# Designing a minibinder against a phage tail assembly protein

The target was a phage tail assembly protein from Gammaproteobacteria.

Target sequence: MTEKTTTAADTDQEAAKNPNETVVALDYPLKRGSKQVHEIVVRKPRAGALRGVSLTDVLQMEVTALNKVLPRITDPALSETELRDIDPADLFQLGGAVTGFLLPRKYREEASE

Starting binder sequence: SMKEIAYALIEKLERLGVDPKIVDDLRKELDEAPEDDEEADYKILLMYPKYIREHLKKEYKNN

Predicted structure:
């Protein structure tokens, strides 16, 4: 007759467990029609995603370089128009995810720990 | 070189008006790092977007 519902400590989805993707929560969500996009998945860029883009410019967070790379590797894919209108804080956060994939893996893992 | 990129990013933080103490600390860390140790260089590259984001959020809240 007596029953207690045991509250388990949180179930965290802490690790995405996909080292080739980073989820970026936008500080200023984007509107797409009647919906808002609150999170963008940034995928590890393959060589094709960097074609025609200076790696140095990407690492320096140059806006023009980010605007070329991000549409190729974001899900939902960001348009150049959206990237021109996005809040700069979110643009650099997305760029940070890109540079995280481009740096040697040992430094990325050390920063995580 | 990664060190040249790291110094360029510190200059960008300075031009944006990021707290001079943060800028100065980052510059010292890079200056004091051993010449054959790129850890400081990569640390700055990884931290740069965070400092920019935090700075820009402060500026926009006051608008």

All structures here were predicted, and every verdict on binding was computed from their interfaces rather than measured.

## Charged contacts and the patch around target F92

R53V, on the binder's third helix, was predicted to be tolerated. R53 had formed a salt bridge with target D27 and rested against target A89 and Q93. Valine gave up the bridge and touched target F92 and Q93, while binder Y60 gained a hydrogen bond to target D87. These new contacts may have offset the loss. With no net gain, the starting design remained the parent, the sequence on which the next edit was made.

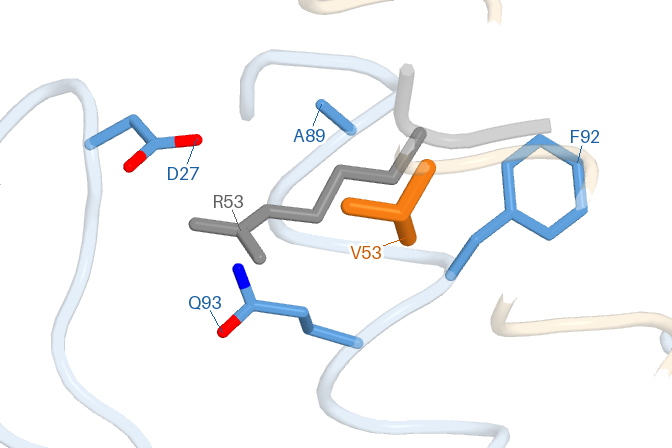
R53V is shown with the old side chain in gray, the new one in orange, and target D27, A89, F92 and Q93 in blue. Each close-up shows one of several predicted models, with close polar atoms joined by dashes; the description keeps to bonds found in a majority of the models.

K12T, on the binder's first helix, was disfavored by the calculation. K12 had made a salt bridge with target E62 and a hydrogen bond to the backbone of target Q60. The variant could not be placed reliably on the target, but a short, neutral threonine would probably supply neither interaction. Lysine was kept.

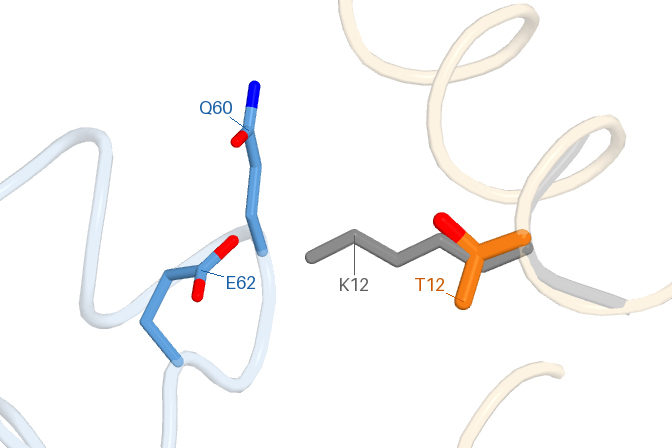
K12T is laid onto the parent's pose beside target Q60 and E62.

L56F, on the third helix, was expected to enhance affinity. Leucine had lain against target P88, A89 and F92, and phenylalanine met P88 and F92. Its broad ring may have fitted better against the proline and the aromatic side chain. Contacts also shifted elsewhere, including a new hydrogen bond from binder Y48 to the backbone of target Q60. This variant became the parent.

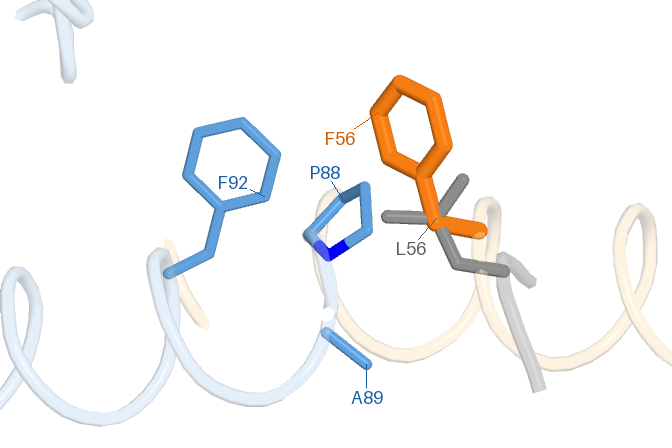
L56F is shown with target P88, A89 and F92.

R53L was predicted to be damaging and was not carried forward. Leucine could not replace arginine's salt bridge with target D27, and no dependable model showed whether it still reached target A89 and Q93. Lost charge alone was an incomplete explanation, since valine had been tolerated here. Side-chain shape, or the presence of binder F56 in this parent, may have mattered.

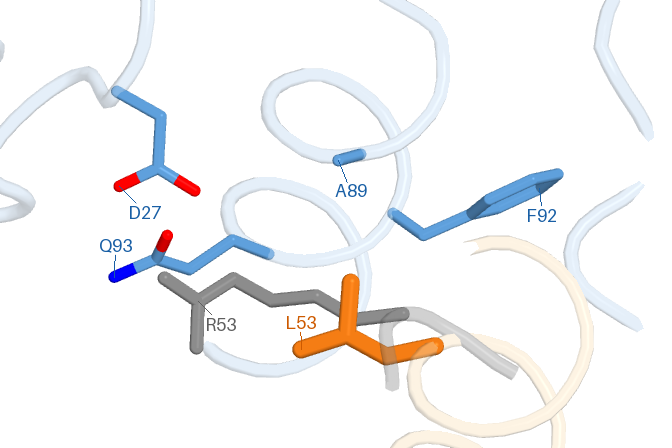
R53L appears among target D27, A89, F92 and Q93.

## The flanks of the interface

Y42K, early in the third helix, was strongly disfavored by the calculation. The binder's tyrosine had covered target L103, P104 and Y107, a largely nonpolar surface suited to an aromatic ring. A flexible, charged lysine plausibly covered it less well in this parent, although the variant's binding mode was too uncertain to confirm that. The parent kept Y42.

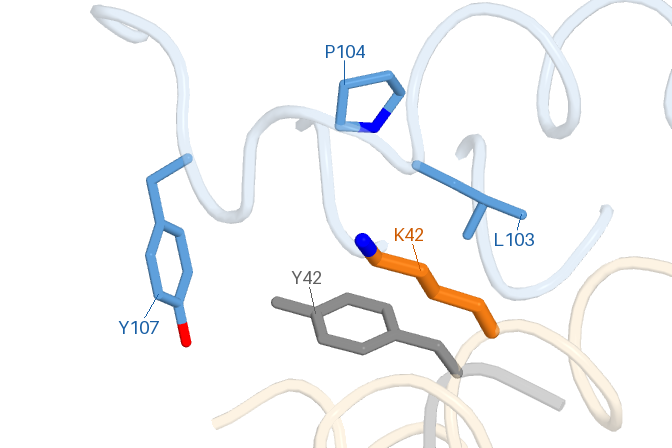
Y42K is shown beside target L103, P104 and Y107.

At the other end of that helix, Y60H was predicted to be tolerated. Tyrosine had leaned on target Y28; histidine kept that contact and added a hydrogen bond to target D87. Meanwhile, a hydrogen bond to the backbone of target Q60 was lost by binder Y48 and gained by binder K12. The rearrangement brought no computed advantage, and the edit was not adopted.

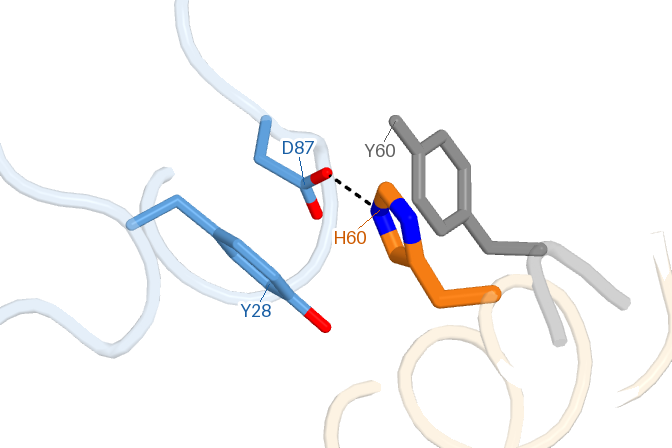
Y60H is shown with target Y28 and D87.

K12E was expected to reduce affinity greatly, and it was discarded. In the parent, K12 had hydrogen-bonded to target Q60 and paired with target E62. No trustworthy complex emerged for the variant, but glutamate would bring a negative charge close to that of E62. Such repulsion could explain why reversing the charge cost more than removing it with threonine.

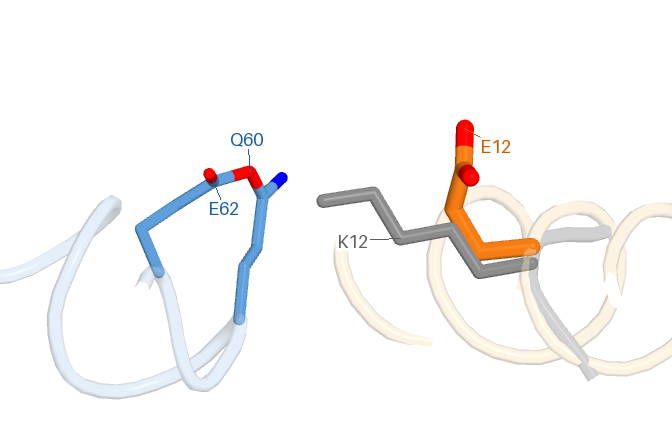
K12E is overlaid on the parent's pose near target Q60 and E62.

## The middle of the third helix

The calculation disfavored R53K, so arginine stayed. Lysine preserved the positive charge but touched only target Q93, losing the salt bridge with target D27 and the contact with target A89. Binder Y48 and P49 also lost their respective contacts with target Q60 and M61. Arginine's longer reach may have suited this site, though the valine result suggested that the surrounding packing mattered along with the bridge.

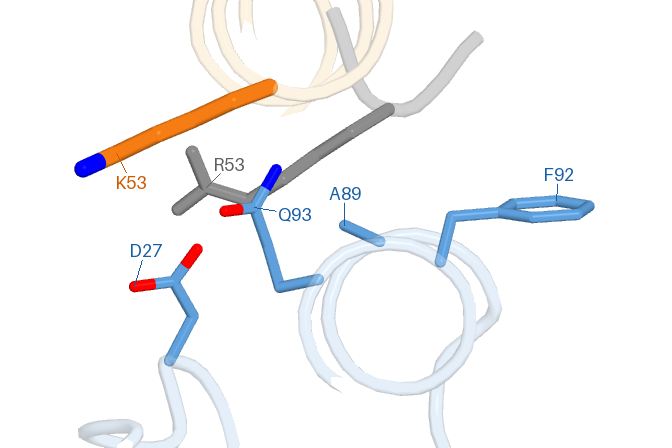
R53K is drawn with target D27, A89, F92 and Q93.

I52L was predicted to be advantageous. Isoleucine had touched target F92, whereas leucine reached both F92 and target M61, and binder K57 regained packing against target D27. The two side chains have the same size but branch at different carbons, so the benefit probably came from a better fit between these hydrophobic target residues. The variant, carrying L52 and F56, became the parent.

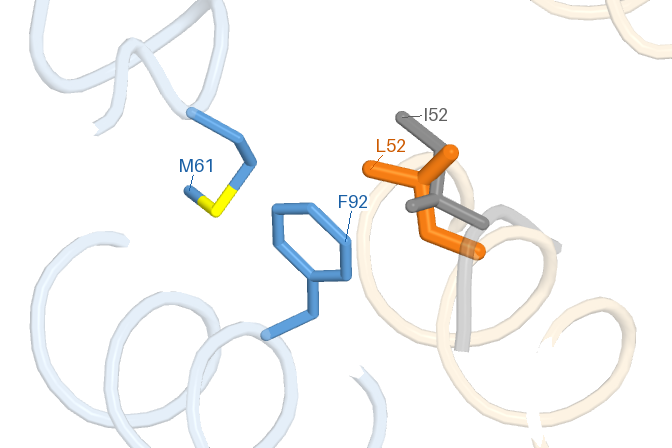
I52L is shown with target M61 and F92.

L46M left the expected affinity about the same. Leucine had contacted target L103, Y107 and R108, while methionine kept L103 and exchanged the others for target G100. One nonpolar side chain apparently served as well as the other, and L46 was retained.

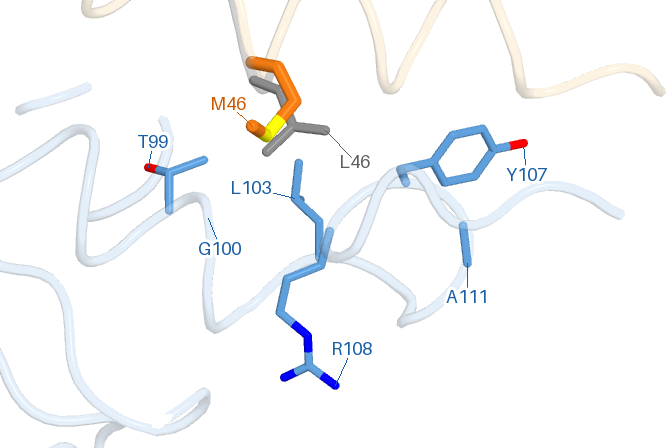
L46M appears with target T99, G100, L103, Y107, R108 and A111.

## Toward the ends of the third helix

Y60R was favored by the calculation. In this parent, the tyrosine had only grazed target Y28 and D87. Arginine lay against Y28 and formed a salt bridge with D87. A long side chain with a positive tip suits an aromatic ring beside a carboxylate, and that charge may explain why arginine helped where the mostly neutral histidine, in an earlier parent, had not. R60 joined L52 and F56 in the new parent.

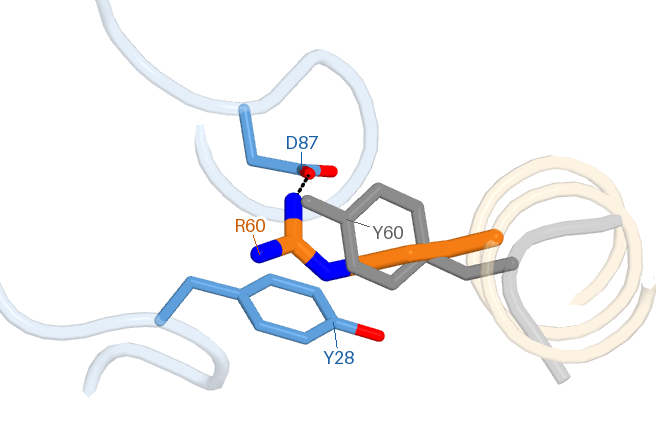
Y60R is shown beside target Y28 and D87.

The neighboring edit K61D was predicted to be tolerated. Binder K61 had made no lasting contact with the target, and aspartate merely brushed target Y28. Even a charge reversal seemed to matter little this far out, as did the accompanying loss of contact between binder M2 and target L59. The parent was unchanged.

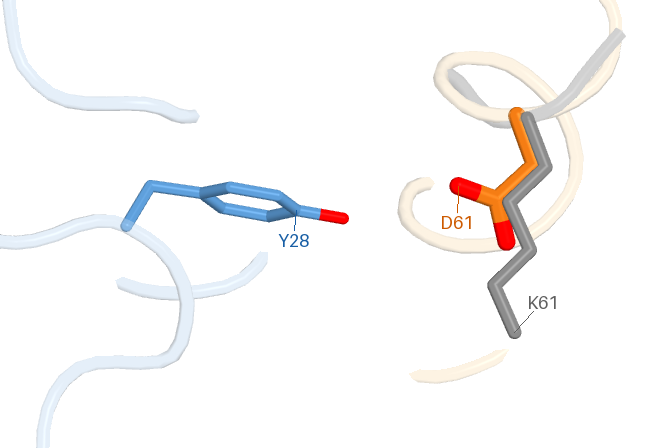
K61D is drawn near target Y28.

A40V, near the beginning of the third helix, was neutral in the calculation and was not kept. Neither alanine nor valine engaged the target consistently, so the added nonpolar bulk presumably had no target surface to bury. Binder M2 again lost its contact with target L59.

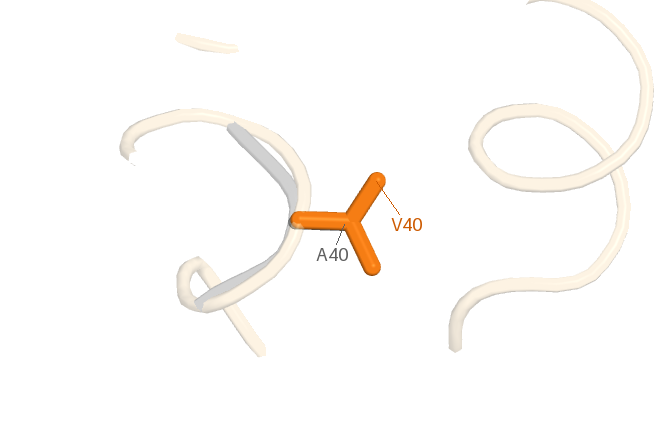
A40V is shown with no target residue close enough to be drawn.

F56Y was expected to make little difference to affinity. Both rings rested on target P88, A89 and F92, which suggested that the aromatic ring did the work and the hydroxyl added little. Phenylalanine remained in the parent.

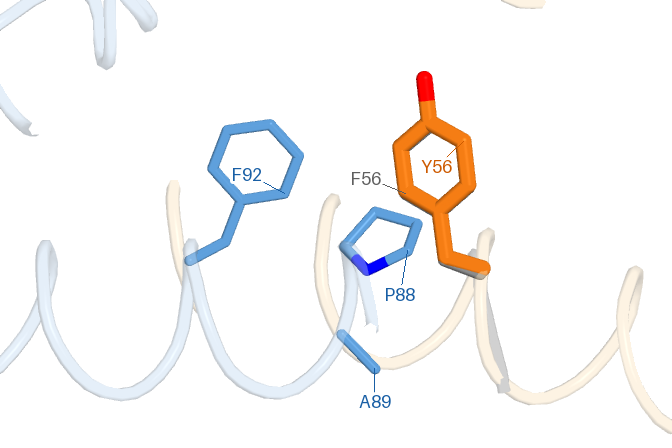
F56Y appears with target P88, A89 and F92.

R60I was predicted to be damaging. Arginine's packing on target Y28 and salt bridge with target D87 gave way to glancing contacts with both. Isoleucine was probably too short to use this site and had no charge to offer it. A new hydrogen bond from binder Y48 to the backbone of target Q60 did not make up the difference, and R60 stayed.

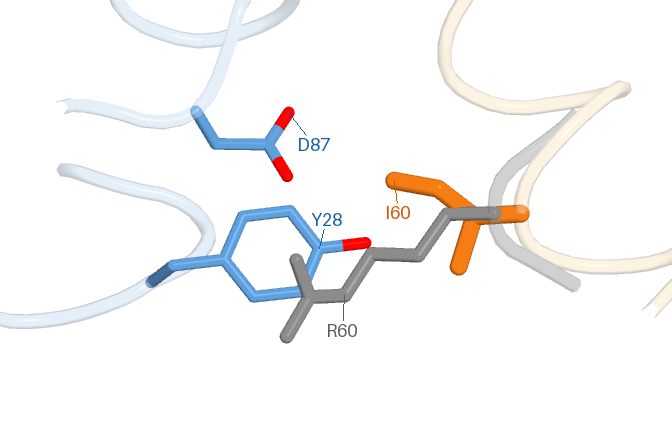
R60I is shown with target Y28 and D87.

Y42K, now made in the parent carrying L52 and R60, was predicted to be tolerated. Tyrosine's contacts with target L103, P104 and Y107 shrank to a faint touch of lysine on P104. However, binder E39 left target Y107 and formed a salt bridge with target R105, and binder L46 gained contacts with target T99 and R105. These adjustments, or firmer anchoring by L52 and R60, may have absorbed an edit that had been so costly earlier. It offered no gain, and Y42 was retained.

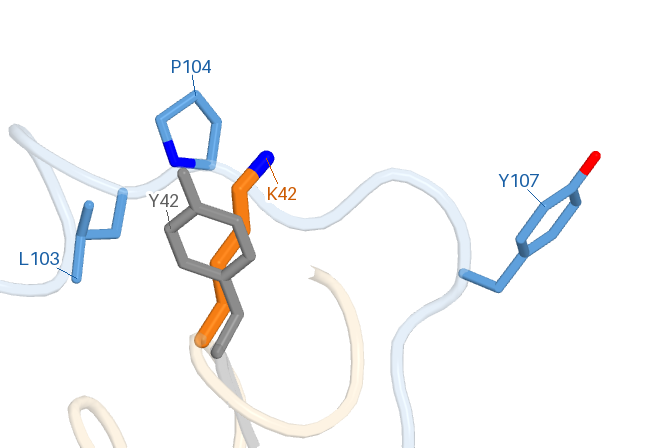
Y42K is drawn in this parent with target L103, P104 and Y107.

## The whole interface

The best design combined I52L, L56F and Y60R. The calculation favored it over the starting design by a wide margin, and its interface was modelled with confidence.

Final binder sequence: SMKEIAYALIEKLERLGVDPKIVDDLRKELDEAPEDDEEADYKILLMYPKYLREHFKKERKNN

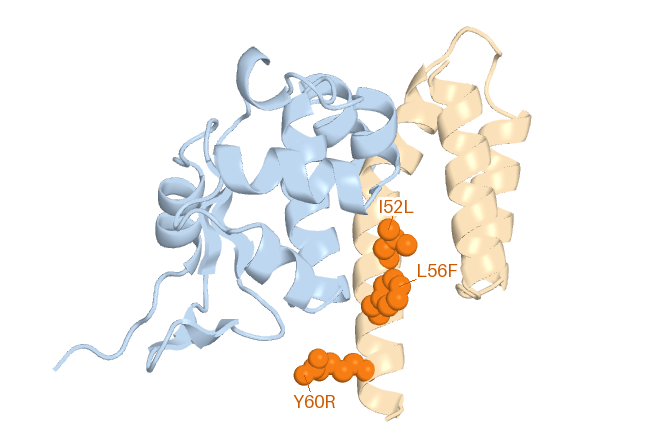
The final complex is shown with the target in pale blue, the binder in pale orange, and the side chains changed by I52L, L56F and Y60R as orange spheres.

The predictions favored a binder whose third helix laid a hydrophobic face along the target. They preferred leucine to isoleucine at binder position 52, against target M61 and F92, and an aromatic ring, either phenylalanine or tyrosine, at position 56, against target P88 and F92. Position 46 accepted leucine or methionine beside target L103. Binder L45, Y48 and P49 completed this face, and M2, I5 and L9 added contacts from the first helix, but none of these was tested by an edit.

Around that face, the predictions favored long, positive side chains opposite the target's acidic residues: binder K12 with target E62, binder R53 with target D27, and binder R60 with target D87 and the ring of target Y28. They argued against threonine and especially glutamate at position 12, isoleucine at 60, and leucine or lysine at 53, although valine there was tolerated in the starting design. Tyrosine was the safer choice at binder position 42, where the predicted cost of lysine depended on the parent. The edits at binder positions 40 and 61, which scarcely met the target, offered no predicted benefit.